# Changing a nanobody against a stress-response barrel protein

The target is a bacterial stress-response A/B barrel domain-containing protein.

Target sequence: MKTIILALLMTTLSSFANGELRHLVFFKFNDAATPEKIAIVEKAFAELPSKIDTVTGFEWGTNVSQEQKDKGFTHAFQLSFKDQAGLDAYLPHPAHKAFVTKLDGIIDDVFVFDYIAQ

Starting nanobody, numbered sequentially along the chain: QWQLVESGGGLVQAGGSLRLSCTASGFTFSSLHMGWYRQTAGNEREWVAWIYTNGGPLYADSVKGRFTISRDNAKNTVYLQMNSLKPEDTAVYYCAADDAAGRSFLTLPYWGQGTPVTVSS

The two are predicted to dock like this:
Amino acid sequence: MKTIILALLMTTLSSFANGELRHLVFFKFNDAATPEKIAIVEKAFAELPSKIDTVTGFEWGTNVSQEQKDKGFTHAFQLSFKDQAGLDAYLPHPAHKAFVTKLDGIIDDVFVFDYIAQ
Amino acid sequence: QWQLVESGGGLVQAGGSLRLSCTASGFTFSSLHMGWYRQTAGNEREWVAWIYTNGGPLYADSVKGRFTISRDNAKNTVYLQMNSLKPEDTAVYYCAADDAAGRSFLTLPYWGQGTPVTVSS
């Protein structure tokens, strides 16, 4: 009881000062990526939060920037984790590896950027 | 140079038990996440069980309560204890390893050669 109260207070302060880990993934698809194959990737990625319990947040979208600085990347996926341990459990997770098989042969490039939310 | 070698497969009656082993060499074993997959003819490999470097296990719903995954880092070995076997468990069982150190987002597991399991009715 007393430890839980202290942990709640420390968690509250950590949430405001030290945010969750953000895992950003950007895809550039090649010419073999049909609309149907891209839709399979979108759906499979969006299903990961329900299969991997360390994911605390998820959103994604397609590029709407008009600045011509996207370098051909069309898709952005943002995942959140409590900490590095959550991401470390996510990457090797069987559901994540099954998702990775959907990318075979249709990816030109992947850009990954991980940060702690400030 | 690396190797994953499965053993312990065979023929067993329904309701019986088998223990699969997978010994890894050419890795830093303590940095491996490991697991078991199975495959029937004409189908994709199906995940069965997973064990993280820290010993935390995960199970597919179809095997929960019947199968137990464990590891022995001193022997560089992962085990799958399969109890209450059903004919539906008939498959080739593959050991899989994922190296936690420096792995890219896109990498797939390393695979063993497979060990066949047949559960007769």

All structures and outcomes here are computed predictions, not laboratory measurements.

## 1. F105I and T107G

Predicted affinity falls sharply with F105I and T107G in CDR3. In the starting design, F105 rests against target V25, F27, H96 and F99, while the backbone of T107 hydrogen-bonds to target K97. The variant has no reliable placement. Lost aromatic bulk or a looser loop could be responsible, and the start remains the incumbent.

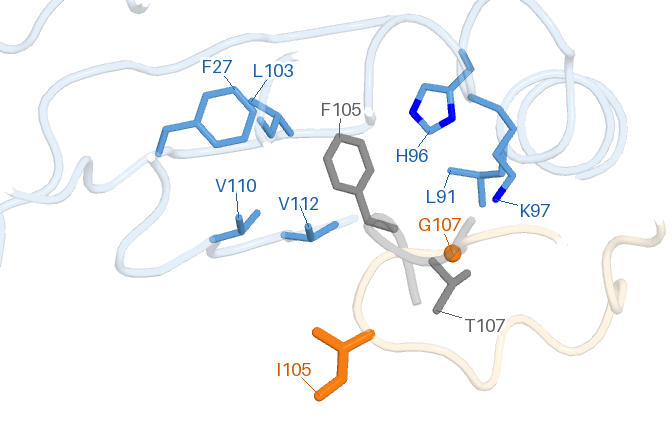
F105I and T107G overlaid on the earlier pose near target F27, H96 and K97, with old side chains gray, new ones orange and target residues blue. The close-ups each come from a single predicted structure, whose polar contacts are dashed; the text goes by what most predictions agree on, which may be fewer bonds.

## 2. D98Y

D98Y, in CDR3, is predicted to diminish binding greatly. The aspartate touches target P92 and forms a salt bridge with target K97. Tyrosine removes the charge and adds bulk, either of which may explain why no convincing complex emerges. D98 stays.

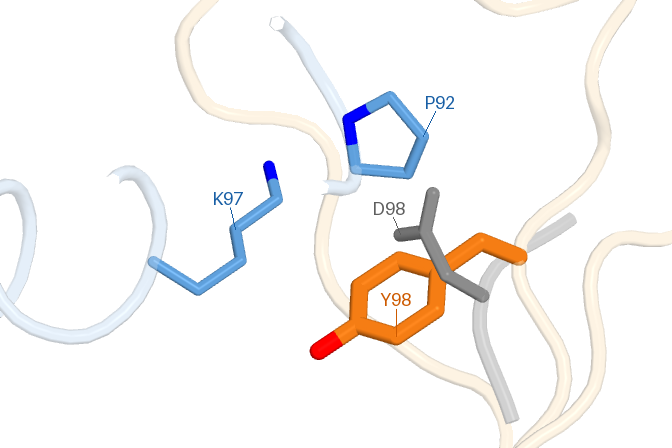
D98Y beside target P92 and K97.

## 3. Y52L and D98A

With Y52L in CDR2 and D98A in CDR3, the nanobody is predicted to bind far worse. Y52 lies against target A89 and P92 and hydrogen-bonds to the A89 backbone. Leucine lacks that hydroxyl, and alanine cannot pair with target K97. The pose becomes uncertain, and both changes are dropped.

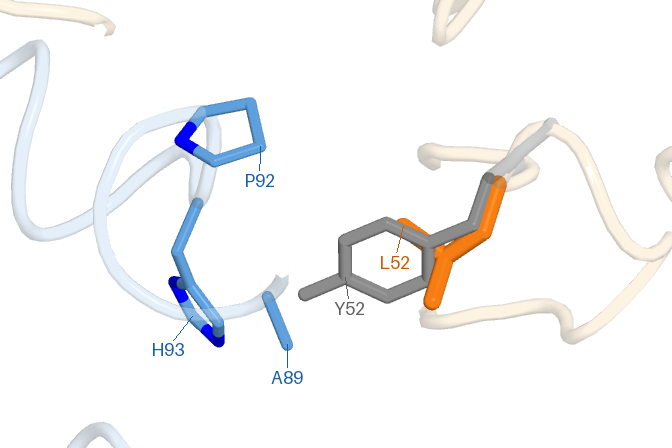
Y52L overlaid on the earlier pose, with target A89, P92 and H93.

## 4. R103E

R103E in CDR3 is predicted to boost binding greatly. Arginine makes no lasting contact, whereas glutamate lies against target L91 and P92 and forms a salt bridge with target K97. Binder F105 also gains contact with target V110. The charge reversal plausibly turns repulsion from the lysine into attraction, alongside that of binder D98. This design becomes the incumbent.

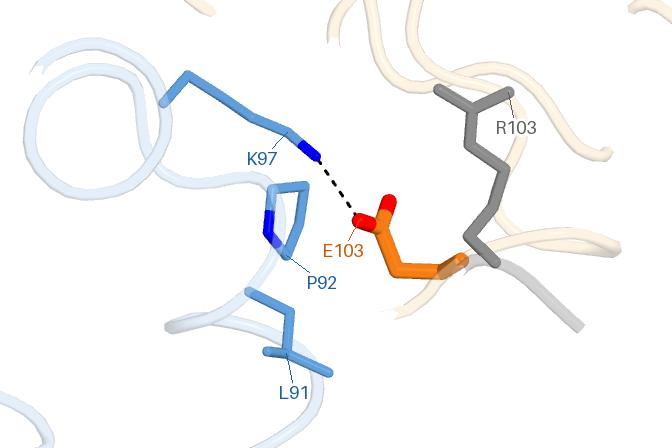
R103E with target L91, P92 and K97.

## 5. F105T and P109D

Predicted affinity falls when CDR3 takes F105T and P109D. F105 sits among target V25, F27, F45, H96, F99, V110 and V112, but threonine only grazes target K97. Aspartate at 109 loses the proline's contact with that lysine. The pose shifts and binder E103 loses its packing and salt bridge, which new contacts from binder D98 and L106 apparently cannot offset. The incumbent stands.

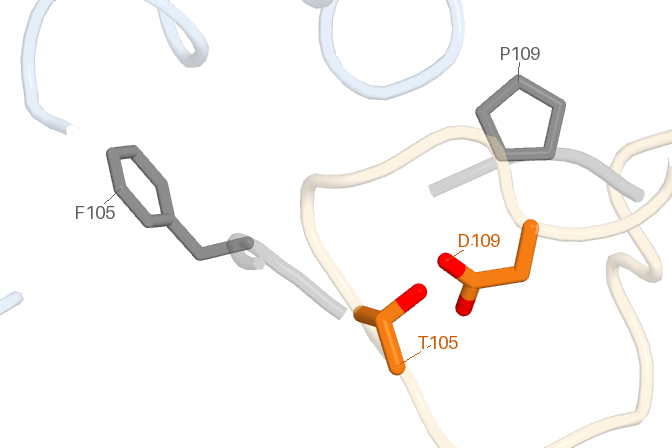
F105T and P109D, with the old binder overlaid on the new pose and no target residue near enough to draw.

## 6. G102I, S104D and L108K

The design with G102I, S104D and L108K, all in CDR3, is predicted to bind better. Position 108 trades a hydrophobic contact with target V100 for a salt bridge to the target's D104, and binder T107 gains a hydrogen bond to target K97. Binder position 102 still has no stable contact, and binder 104 still only brushes target L91 and K97. The salt bridge is a plausible contributor, though no change is isolated. All three carry forward.

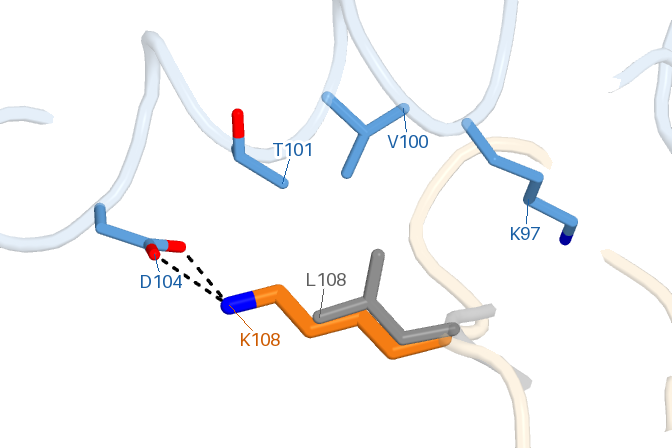
L108K with target K97, V100, T101 and D104.

## 7. D98S

With D98S, predicted affinity falls steeply. Serine keeps neither the contact with target P92 nor the salt bridge to target K97, and the nanobody adopts a different pose. This suggests that binder E103 cannot stand in for the aspartate, which is retained.

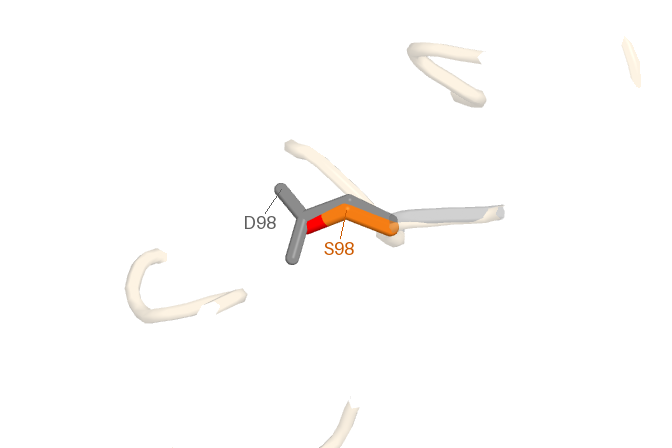
D98S, with the old binder overlaid on the new pose and no target residue within drawing range.

## 8. F105E and K108G

Together, F105E and K108G are predicted to boost binding. Glutamate gives up the phenylalanine's contacts with target F27, F45, F99 and V110, but hydrogen-bonds to target H23 and H96 while touching V25, L91 and V112. Those histidines may let a largely hydrophobic pocket accept a carboxylate. Glycine loses the salt bridge to target D104 and only skims target V100.

The framework also engages: binder Y37 hydrogen-bonds to the backbone of target P94, and binder E44 pairs with target K102. Meanwhile, binder H33 and W50 lose packing against target P92, and Y52 loses its hydrogen bond to target A89. Neither change can be credited alone, and both enter the incumbent.

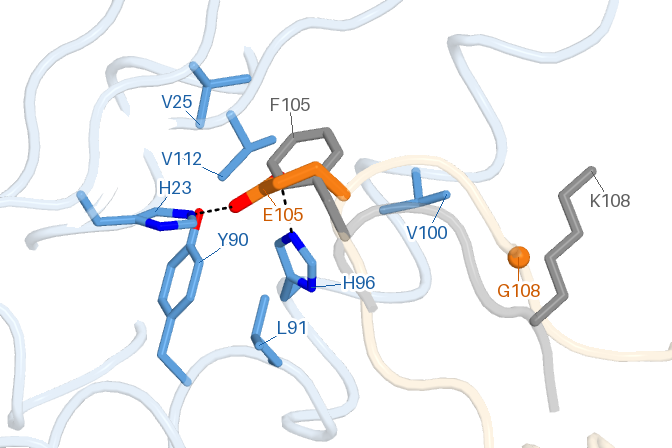
F105E and K108G among target H23, V25, L91, H96, V100 and V112.

## 9. S31T, E105F and P109L

S31T in CDR1, combined with E105F and P109L in CDR3, is predicted to diminish binding severely. S31 has no regular target partner, E105 bonds to target H23 and H96, and P109 leans on target K97. The variant cannot be placed reliably. Earlier incumbents tolerate F105, so the cause may involve its new surroundings or the loss of proline's rigidity. Nothing is kept.

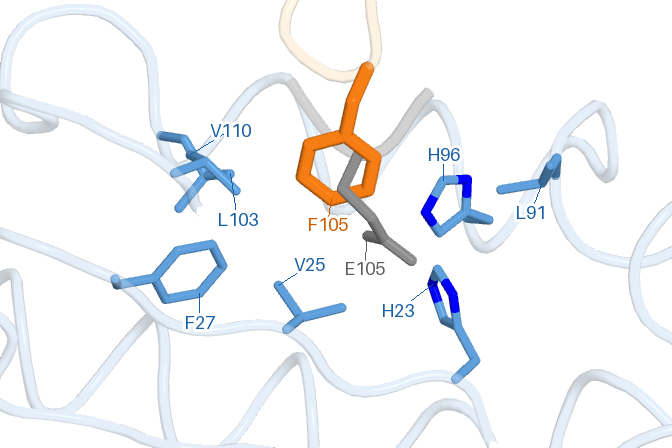
E105F with target H23, V25, F27 and H96.

## 10. W50M

Predicted affinity falls with W50M in CDR2. Tryptophan hydrogen-bonds to the backbone of target P92 and rests on P94, while methionine, lacking both ring and donor, scarcely reaches either. Binder H33 and Y52 recover earlier contacts, but Y37 and E44 lose their hold on target P94 and K102. W50, which may help orient the framework, stays.

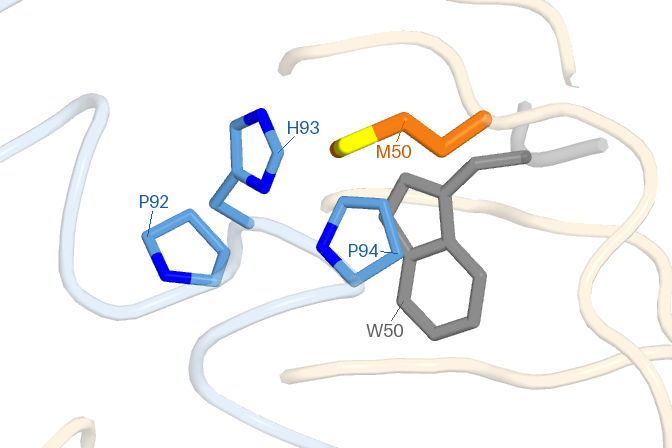
W50M beside target P92, H93 and P94.

## 11. D98G, E103R and T107V

The variant carrying D98G, E103R and T107V is predicted to bind much worse. In the incumbent, these positions all hold target K97, through salt bridges or a backbone hydrogen bond. None of the replacements keeps a stable contact, and the pose changes. Removing both acids while adding a positive charge probably makes the loop inhospitable to the lysine. The changes are discarded.

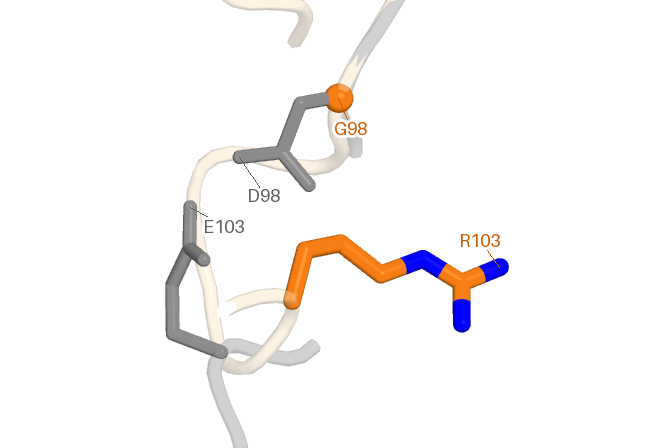
E103R and D98G, with the old binder overlaid on the new pose and no target residue close enough to show.

## 12. Y52L and L58N

Y52L and L58N in CDR2 make predicted affinity fall sharply. Y52 touches target P92, and L58 covers target H93 and P94. Neither replacement maintains contact. Binder W47 also loses target A95, and E105 loses target L91 and V112, suggesting that the disturbance spreads beyond CDR2. The incumbent is unchanged.

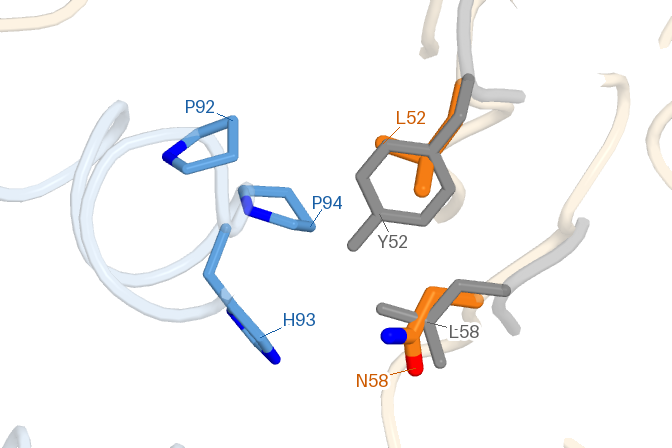
Y52L and L58N facing target P92, H93 and P94.

## 13. D98N

D98N is predicted to diminish binding. Asparagine still lies against target K97 but forms no salt bridge. The backbone of binder D104 gains a hydrogen bond to that lysine, while E105 loses packing against target H96. Because asparagine is shaped much like aspartate, the result points to a role for the charge itself. D98 is kept.

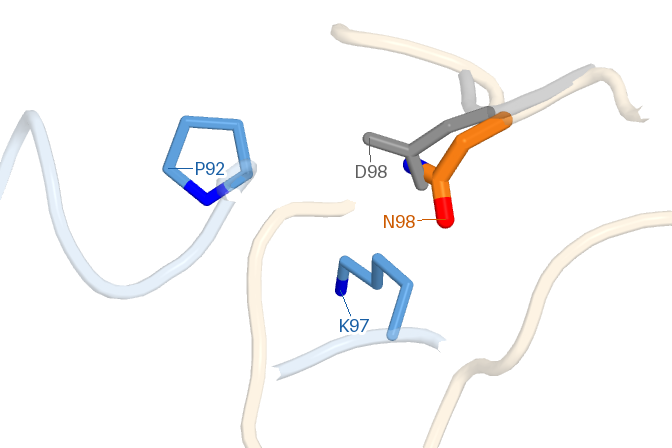
D98N next to target P92 and K97.

## 14. Y52L

With Y52L alone, the nanobody is predicted to bind far worse. Leucine loses the contact with target P92, and binder E105 no longer touches target L91. Aromatic rings stack well on proline, which may be why hydrophobicity alone does not suffice. This change could account for much of the loss in step 12, and Y52 stays.

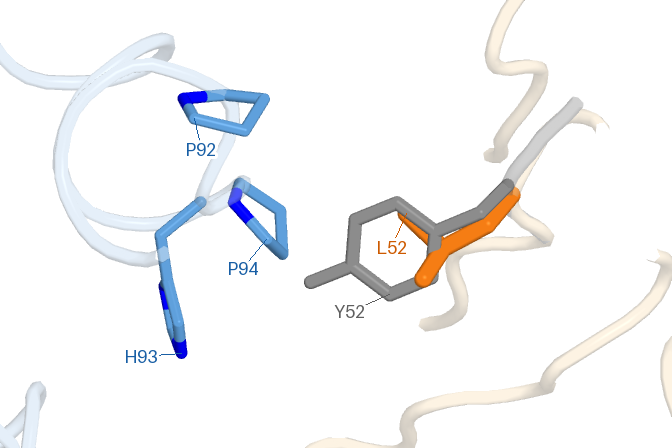
Y52L near target P92, H93 and P94.

## 15. Y52G and T107I

Predicted affinity falls a long way with Y52G and T107I. Glycine removes the ring that meets target P92, and no dependable pose remains. T107 bonds to target K97 through its backbone, which isoleucine also has, so the contacts leave that change's share unexplained. Neither is adopted.

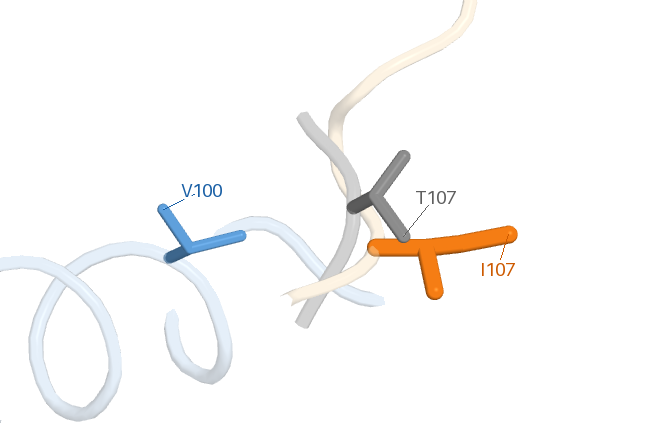
T107I with target V100.

## 16. E103A

E103A is predicted to diminish binding strongly. Glutamate's salt bridge to target K97 and packing against target L91 and P92 give way to glancing contacts with L91 and K97. Binder E105 also loses packing against target H96. The gain in step 4 therefore seems to reflect glutamate's own interactions, beyond the removal of arginine. E103 remains.

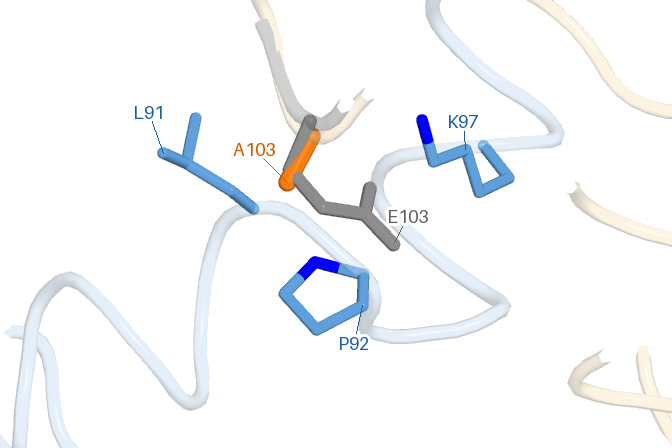
E103A beside target L91, P92 and K97.

## The final design

The best design is the incumbent from step 8, predicted to bind far better than the start, with a confidently modelled interface. Its net changes are G102I, R103E, S104D, F105E and L108G.

Final sequence: QWQLVESGGGLVQAGGSLRLSCTASGFTFSSLHMGWYRQTAGNEREWVAWIYTNGGPLYADSVKGRFTISRDNAKNTVYLQMNSLKPEDTAVYYCAADDAAIEDELTGPYWGQGTPVTVSS

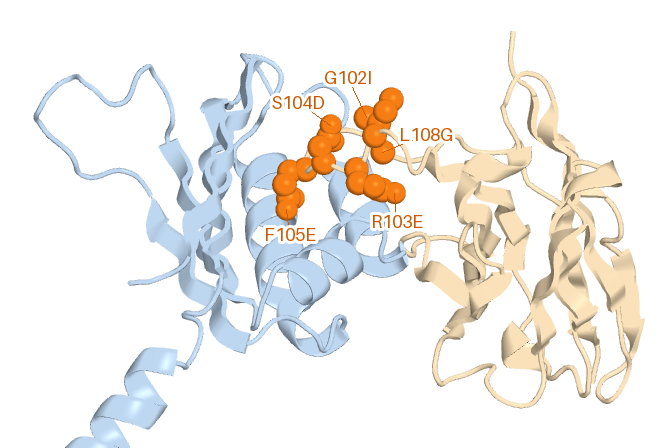
The whole final complex, with the target pale blue, the binder pale orange and side chains that differ from the start as orange spheres.

## What this target wants

The predictions favor acidic side chains at binder positions 98 and 103, converging on K97 in the target's helix. They also favor aromatic W50 and Y52 against the target's P92–P94 stretch. Single changes support each of these preferences.

Other positions are tested only in combination. The best model places binder E105 against target H23 and H96, with glycine at 108, and keeps T107 and P109 beside target K97 and L58 against target H93 and P94. Binder L106 meets hydrophobic target L103, I107 and V110, and framework Y37, E44, W47 and W111 extend the interface, but none of these is varied.

The predictions argue against neutralizing binder 98 or 103, placing arginine at 103, or replacing the rings at 50 and 52 with non-aromatic side chains.